The starting design is a 68-residue minibinder that rests an N-terminal loop and two helices against its target, a PIN domain-containing protein from Bacteroidota. All structures and changes in binding described here are computed, not measured.

Target sequence: MIYLLDTHILIWSLMYSSKLSDNCLEILKNKKNTIFVSAISFWEISLKHSLNKLEILGLMPDVFPELAIKAGYELLPLLPNEVANYHHLKATWHKDPFDRMLIWQAIQKNITLITKDENINKYQSAGLKVVW

Starting binder sequence: QPMIDGFQIVRNLEDAKEKARFVKEVREEQMAKAAAKNGGTLTDEDRAFFAVQYNVYLLLQARIREMQ

Computed backbone of the complex, before any changes:
């Protein structure tokens, strides 16, 4: 199975695994699964760090791509066509641009998003698949 | 309560030590839970998953040494 992590799930999986559901833990530990982390999540971490709105245990944002690779996750690039096509995401229930771009990327690639966020769950009506 | 409690700014050496201890304790508790589900031992998948969190702990320890 193929999954995409939201940014919180990425961070929790690396250092705060008590926050993960048992189902999420089983998904992440199963080596038959492909787990993607989007470039969008690394951008979110880096931007919020620069704005003093996010600090993750004093670690620099720069370490997170390598930590994700060491965890066995695959890095999902953000392609120009995916960004340009974003405007086709008609649902406007929330305005977090990082979440909306993750949702759009997941929809376009038909990948299940791992998320606990109930606002993201509303995008199932737009074709998003979610699990928690 | 801040939704980013594990993301609090490291303000001083003691704060950094507490964060490192937290990561270690969470890892140990979750490993014990996983072992209990598997008859007292960790699977290879469990070991691989929790090995990454040990690397995070080592990064925090290195930062603590730099602050001293």
């Amino acid at each position: 199975m193929i999954y995409l992590l939201d940014t919180h799930i990425l961070i929790w999986s690396l250092m705060y695994s008590s926050k993960l559901s048992d189902n999420c833990l089983e998904i992440l530990k199963n080596k038959k699964n492909t787990i993607f982390v989007s470039a969008i999540s690394f951008w979110e971490i880096s931007l919020k760090h620069s704005l003093n709105k996010l600090e993750i245990l004093g670690l620099m944002p720069d370490v997170f791509p390598e930590l994700a690779i060491k965890a066995g996750y695959e890095l999902l690039p953000l392609l120009p066509n995916e960004v340009a096509n974003y405007h086709h995401l008609k649902a406007t229930w929330h305005k977090d641009p990082f979440d909306r771009m993750l949702i759009w990327q997941a929809i376009q690639k038909n990948i299940t998003l791992i998320t606990k966020d109930e606002n993201i769950n509303k995008y199932q009506s737009a074709g998003l698949k979610v699990v928690w | 309560q801040p939704m980013i409690d594990g993301f609090q700014i490291v303000r001083n050496l003691e704060d950094a030590k507490e964060k490192a201890r937290f990561v270690k304790e969470v890892r140990e508790e979750q490993m014990a839970k996983a072992a209990a589900k598997n008859g007292g031992t960790l699977t290879d998948e469990d070991r691989a998953f929790f090995a990454v969190q040990y690397n995070v702990y080592l990064l925090l320890q290195a930062r603590i040494r730099e602050m001293q």

Residues belong to the binder unless assigned to the target. The loop follows target residues Glu55 to Gly58, and helix 1 crosses target Tyr16, Ser17 and Ser18. Helix 2 sets Phe49 against target Leu25 and Leu28, and Val56 against target Met15 and Leu67. Each candidate is made from and compared with the reference, the best design so far.

The first candidate changes Val26 to Asp and Gln30 to Glu in helix 1, where Val26 touches target Tyr16 and Gln30 meets target Ser17 and Ser18. Assessed for binding, it is predicted to hold the target far more strongly than the starting design and becomes the reference. Both positions keep their contacts, and Asp26 adds hydrogen bonds to the backbone of both target serines and to the Ser18 side chain. A short carboxylate suits such donors and probably explains the gain, although Glu30 may contribute.

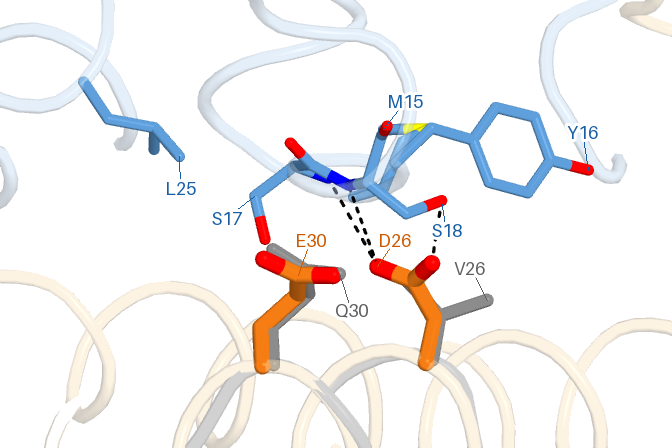
Val26 to Asp and Gln30 to Glu near target Tyr16, Ser17 and Ser18, with old side chains gray, new ones orange and target residues blue. Each close-up shows one of several predicted models, with close polar atoms joined by dashes; some don't hold up in repeat predictions, and the text doesn't count them.

Phe22 to Pro, in helix 1, is paired with Val56 to Ala. Phe22 lies against target Tyr16, and Val56 among target Leu14, Met15 and Leu67. The mutations severely compromise predicted affinity. No reliable placement emerges; proline may distort the helix, and alanine may underfill the hydrophobic patch.

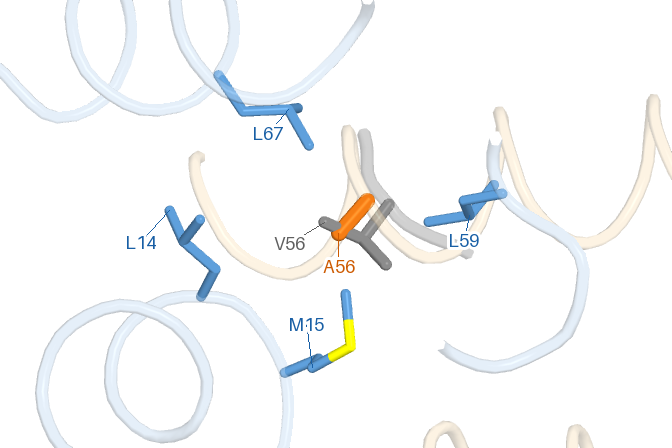
Val56 to Ala beside target Leu14, Met15, Leu59 and Leu67.

Ile9 to Tyr in the loop and Leu59 to Val in helix 2 alter residues touching target Glu55 and Leu67, respectively. Of reference and candidate, the better predicted binder is the reference, by far. Tyr9 hydrogen-bonds to target Asn52 and, through the backbone, to target Glu55, while Val59 shifts to target Leu59. The new bonds may not repay the lost leucine packing.

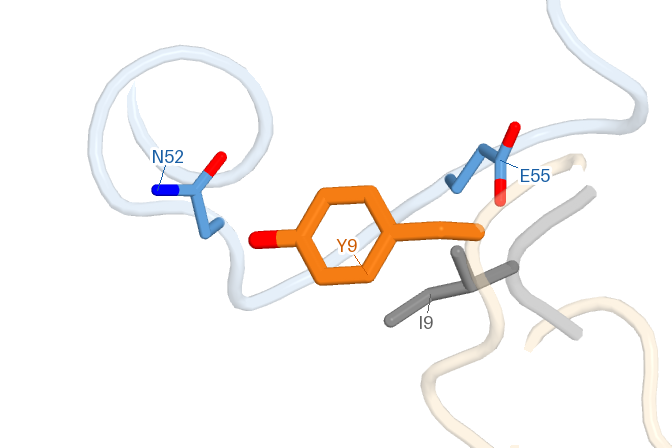
Ile9 to Tyr beside target Asn52 and Glu55.

Ala34 to Gln, in helix 1, accompanies Phe49 to Lys. Ala34 grazes target Lys29, whereas Phe49 nestles among target Ser17, Leu25, Leu28 and Lys29. This candidate is dropped, as its modelled binding is far worse. Its position on the target is uncertain, plausibly because a positive charge replaces a ring amid leucines and beside another lysine.

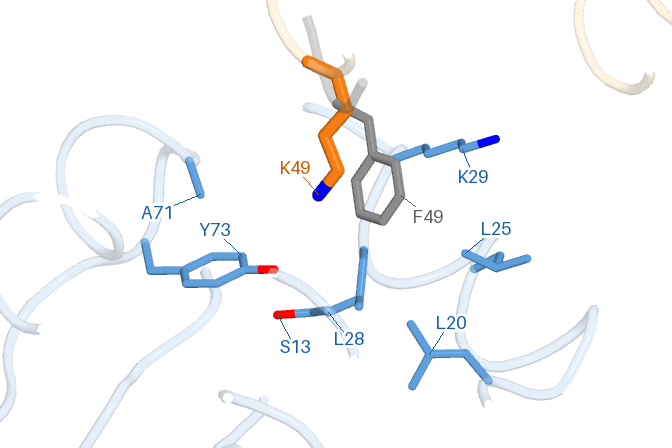
Phe49 to Lys near target Leu25, Leu28 and Lys29.

In the loop, Met3 to Ile and Asp5 to Glu replace residues that only brush target Leu54 and Lys19, respectively. Computed binding is about as strong as that of the reference, which is retained. Ile3 meets target Ile11, Trp12, Met15 and Tyr16, while Glu5 finds no lasting partner. The contacts do not explain why the added packing brings no gain.

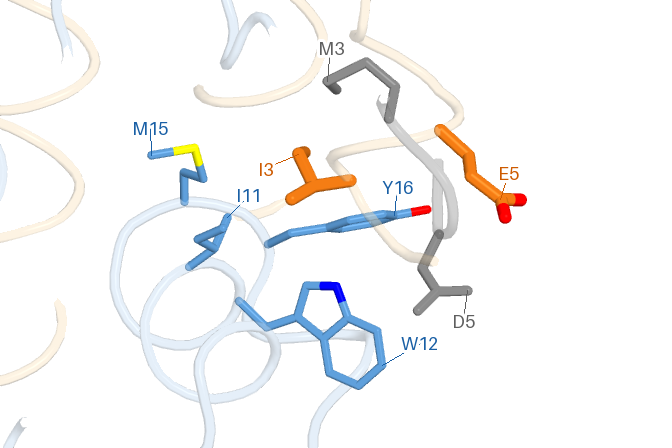
Met3 to Ile and Asp5 to Glu with target Ile11, Trp12, Met15 and Tyr16, the old binder overlaid on the new pose.

Asp26 to Pro is combined with Phe50 to Leu. Asp26 touches target Tyr16 and bonds to target Ser17 and Ser18, and Phe50, in helix 2, leans on target Lys29. The mutations sharply reduce predicted affinity. The complex cannot be modelled with confidence, but proline lacks the bonding carboxylate and may also strain helix 1.

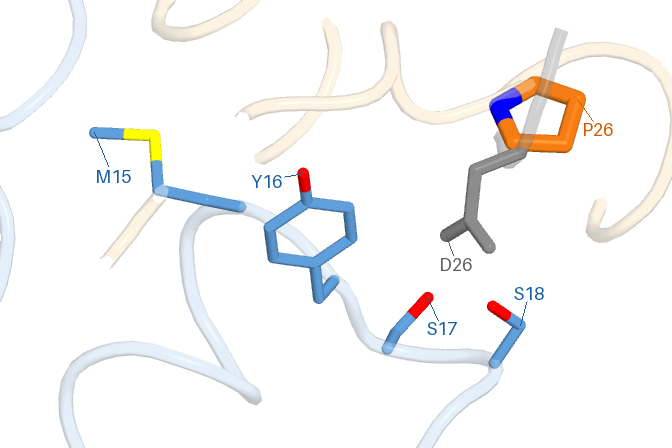
Asp26 to Pro beside target Met15 through Ser18.

Asp5 to Glu recurs with Phe7 to Tyr, at loop positions that skim target Lys19 and contact target Tyr16, respectively. Neither design is the clearly better predicted binder, so the reference stands. Glu5 forms a salt bridge with target Lys19, Tyr7 moves to target Leu54 and Ile56, and Gln1 bonds to target Lys48. The loop seems to trade one arrangement for another of similar worth.

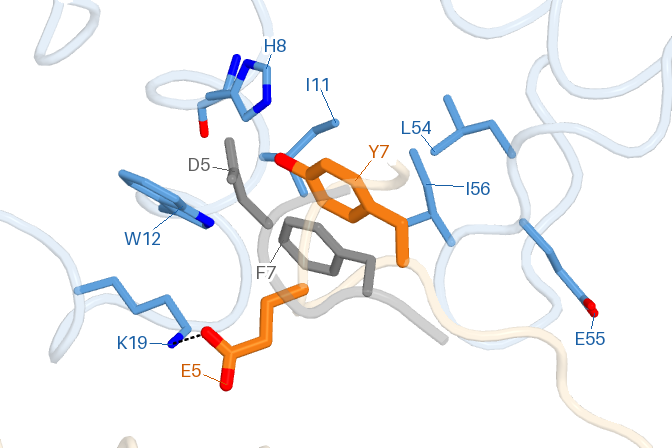
Phe7 to Tyr and Asp5 to Glu with target residues including Lys19, Leu54 and Ile56.

Phe22 to Ile and, in helix 2, Val52 to Tyr change the partners of target Tyr16 and Ala71, respectively. The candidate is set aside, with far weaker binding expected. Ile22 hardly reaches target Tyr16, Tyr52 spans target Lys70 and Ala71, and Gln53 leaves target Leu14. The bulky tyrosine may displace helix 2, though its effect is not isolated.

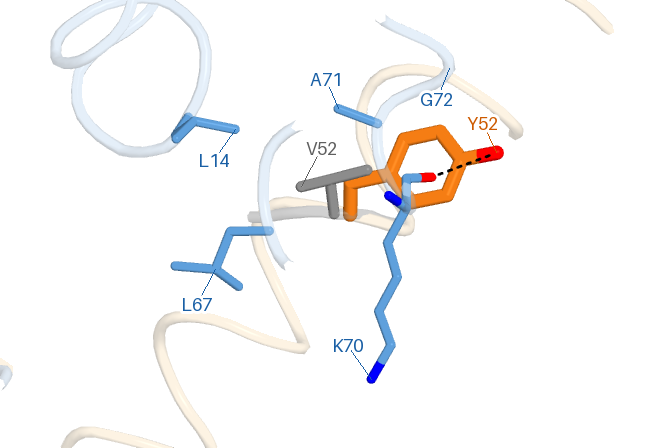
Val52 to Tyr near target Leu14, Lys70 and Ala71.

Phe22 to Tyr and Asp26 to Leu alter two neighbors of target Tyr16, the second also bonded to target Ser17 and Ser18. In the computed comparison, the candidate binds far less strongly than the reference. Both new residues touch target Tyr16, but Leu26 meets target Ser18 without hydrogen bonding, and Glu30, Glu45 and Phe49 lose some packing. Loss of the aspartate's bonds is the likeliest cause.

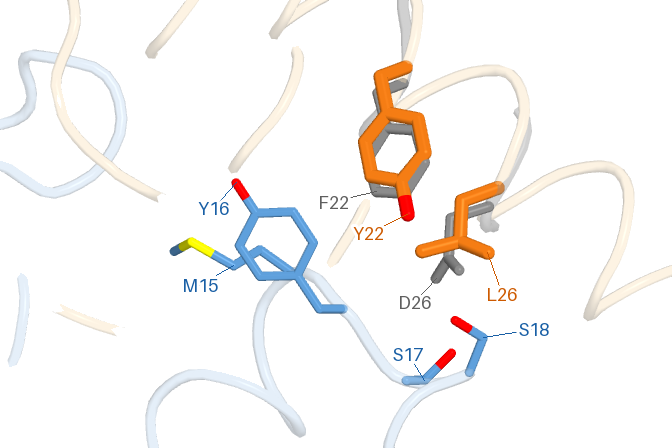
Asp26 to Leu and Phe22 to Tyr beside target Met15 through Ser18.

Glu30 to Ile comes with Gln53 to Asp. Glu30 lies on target Ser17 and Ser18, while Gln53, in helix 2, touches target Leu14 and bonds to target Ser17. Together the mutations greatly weaken modelled affinity. No dependable pose results; burying a charge near target Leu14 could be costly, as could facing the serines with a nonpolar group.

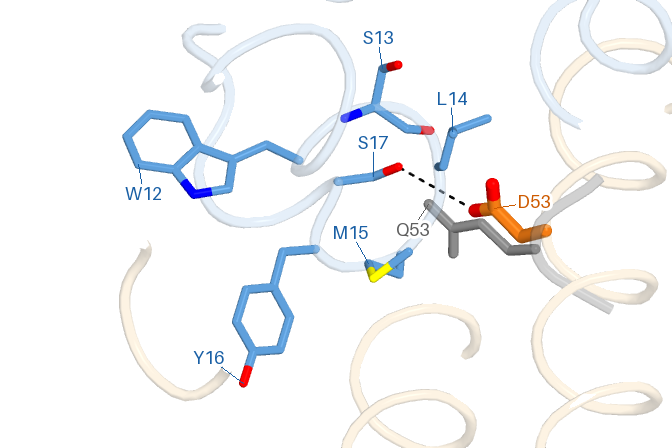
Gln53 to Asp beside target Trp12 through Ser17.

Another candidate combines Asp26 to Glu, Phe50 to Arg, Gln53 to Phe and Leu60 to Tyr. The original residues contact, in order, target Tyr16 to Ser18, Lys29, Ser17, and Leu57 with Leu59. Of the two designs, the reference is much the better predicted binder. The candidate has no well-defined placement, and crowding by larger side chains or repulsion between Arg50 and target Lys29 could be responsible.

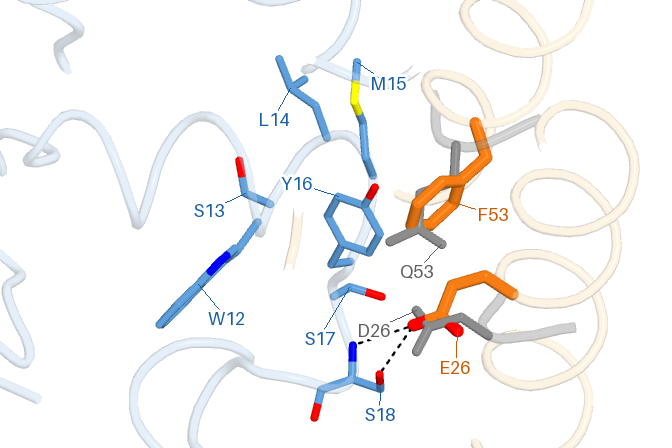
Gln53 to Phe and Asp26 to Glu beside target Trp12 through Ser18.

Lys19 to Phe in helix 1 and Asn55 to Glu in helix 2 replace a residue resting on target Leu57 and one just reaching target Lys70. This candidate is kept as the new reference, since it is predicted to bind better. Phe19 spans target Met15 and Leu57, and Glu55 forms a salt bridge with target Lys70. In the loop, Asp5 engages target His8 and Lys48, and Phe7 leaves target Tyr16 and reaches target Thr7. Both the hydrophobic cover and the charge pairing plausibly help.

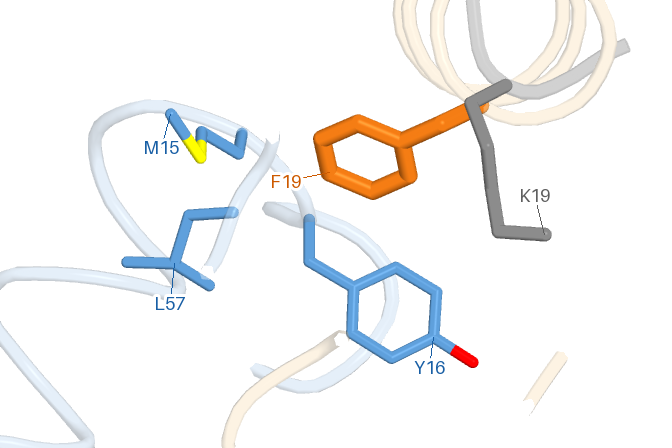
Lys19 to Phe near target Met15, Tyr16 and Leu57.

Ile9 to Phe and Glu30 to Arg affect a loop contact with target Leu54 and a helix contact with target Ser17 and Ser18. When binding is modelled, the candidate proves weaker than the reference. Yet Phe9 touches target Lys48, Asn52, Leu54 and Ile56, and Arg30 bonds to the backbone of target Ser17 and Leu20 and pairs with target Asp22. Phe50 parts from target Lys29, but the contacts otherwise leave the decline unexplained.

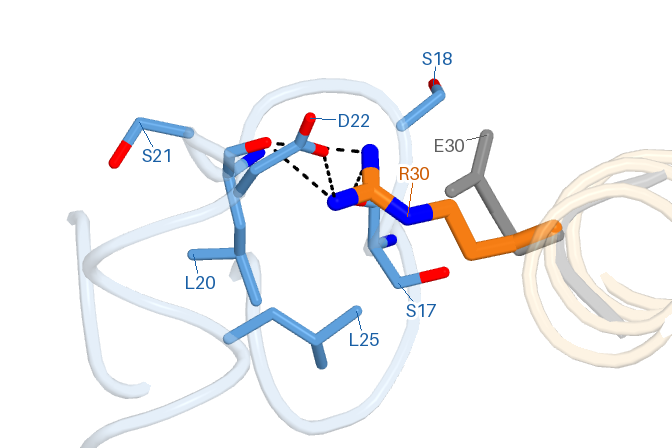
Glu30 to Arg near target Ser17, Leu20, Asp22 and Leu25.

Glu30 to Lys and Gln53 to Leu change residues converging on target Ser17, the former by packing and the latter by a hydrogen bond. The mutations heavily compromise expected affinity. With no trustworthy structure, the cause is tentative: a positive charge may not suit position 30, or leucine may fit poorly at position 53.

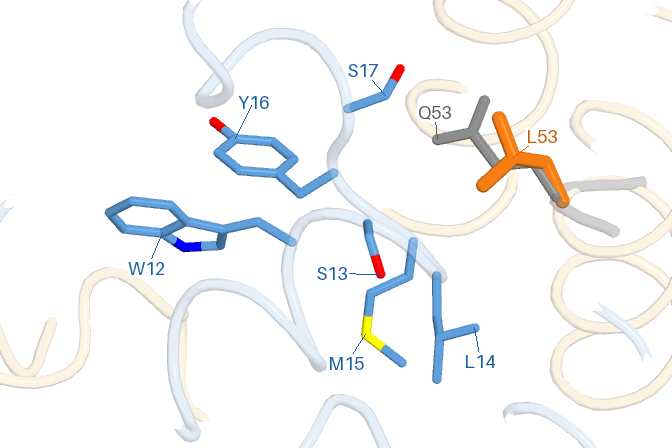
Gln53 to Leu beside target Trp12 through Ser17.

Phe22 to Asp and Gln53 to Ala replace the ring on target Tyr16 and the amide bonded to target Ser17. Neither candidate nor reference is predicted to bind appreciably better, and the reference remains. Asp22 still touches target Tyr16, Ala53 grazes target Leu14, and Asp26 loses a hydrogen bond to target Ser17. Both ring and amide appear dispensable, unless opposing effects cancel.

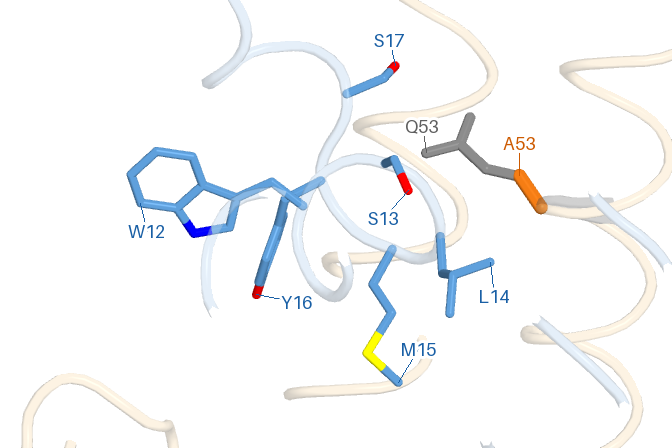
Gln53 to Ala beside target Trp12 through Ser17.

Phe7 to Tyr, Glu30 to Phe, Phe50 to Tyr and Val56 to Trp are introduced together. Phe7 sits among target Thr7, His8, Lys48 and Ile56, Glu30 on target Ser17 and Ser18, Phe50 on target Lys29, and Val56 on target Leu14, Met15 and Leu67. The candidate is discarded, with far worse predicted binding. It adopts no convincing pose, perhaps because tryptophan overfills the valine's site.

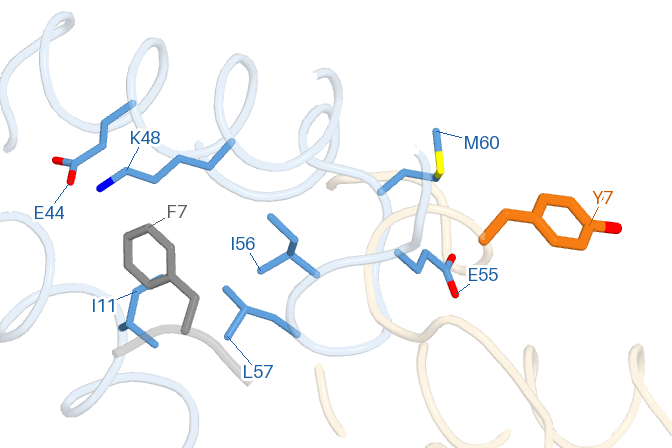
Phe7 to Tyr near target Ile11, Glu44, Lys48 and Ile56, the candidate overlaid on the earlier design's pose.

Phe22 to Ala is joined by Glu45 to Asp, Phe50 to Tyr and Gln53 to Pro, all three in helix 2. Beforehand, Phe22 touches target Tyr16, Glu45 target Lys29 and Lys31, Phe50 target Lys29, and Gln53 target Ser17. Assessed for binding, the candidate is predicted to be stronger and becomes the reference. Tyr50 hydrogen-bonds to target Lys29, with Asp45 alongside, and Pro53 rests on target Leu14. Ala22 scarcely reaches target Tyr16, Val23 gains target Met15, and Asp26 loses a bond to target Ser17. The added hydroxyl and compact proline may both help, but no mutation can be credited alone.

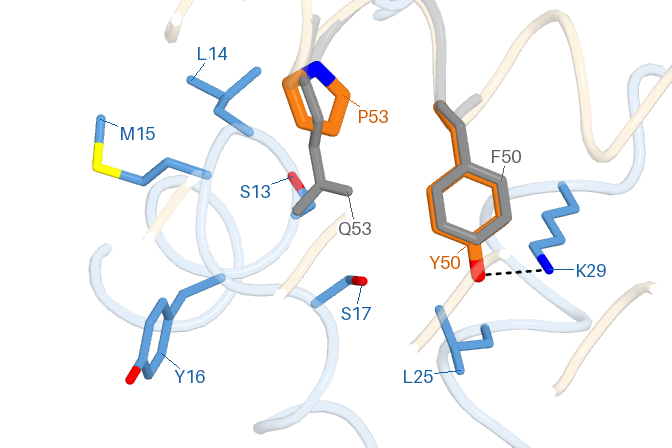
Gln53 to Pro and Phe50 to Tyr near target Leu14, Ser17 and Lys29.

This last candidate is the best overall and is predicted to bind far better than the starting design, through a confidently modelled interface. It carries Lys19 to Phe, Phe22 to Ala, Val26 to Asp, Gln30 to Glu, Glu45 to Asp, Phe50 to Tyr, Gln53 to Pro and Asn55 to Glu.

Final binder sequence: QPMIDGFQIVRNLEDAKEFARAVKEDREEEMAKAAAKNGGTLTDDDRAFYAVPYEVYLLLQARIREMQ

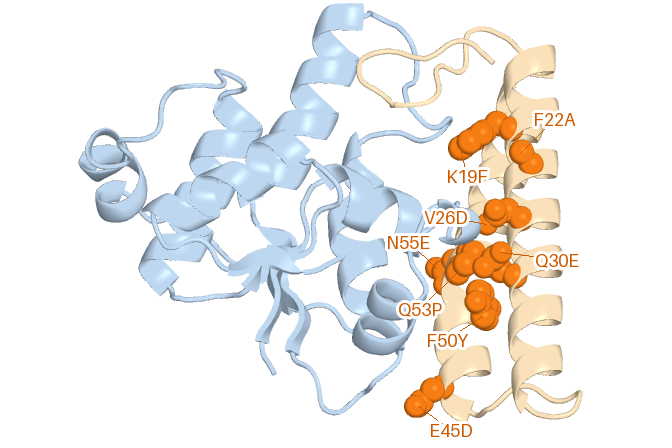
The final complex, with the target pale blue, the binder pale orange and side chains that differ from the start as orange spheres.

Because mutations always come in groups, preferences at single positions are inferences. The predictions favor Asp26 and Glu30 facing target Ser17 and Ser18, with the aspartate supplying hydrogen bonds. They favor fitted hydrophobic side chains: Phe19 over target Met15 and Leu57, Phe49 on target Leu25 and Leu28, and valines at 52 and 56 around target Leu14, with a compact residue at 53. Around these, they favor polar partners for the target's lysines, namely Glu55 for target Lys70, and Tyr50 with nearby acids for target Lys29. Position 22 needs no aromatic ring. They disfavor designs that replace Asp26 or Glu30, put proline in helix 1, or carry a ring at 9 or 52, lysine at 49, aspartate, leucine or phenylalanine at 53, or a much smaller or larger residue at 56. Additional contacts alone, particularly in the shifting loop, do not reliably improve predicted binding.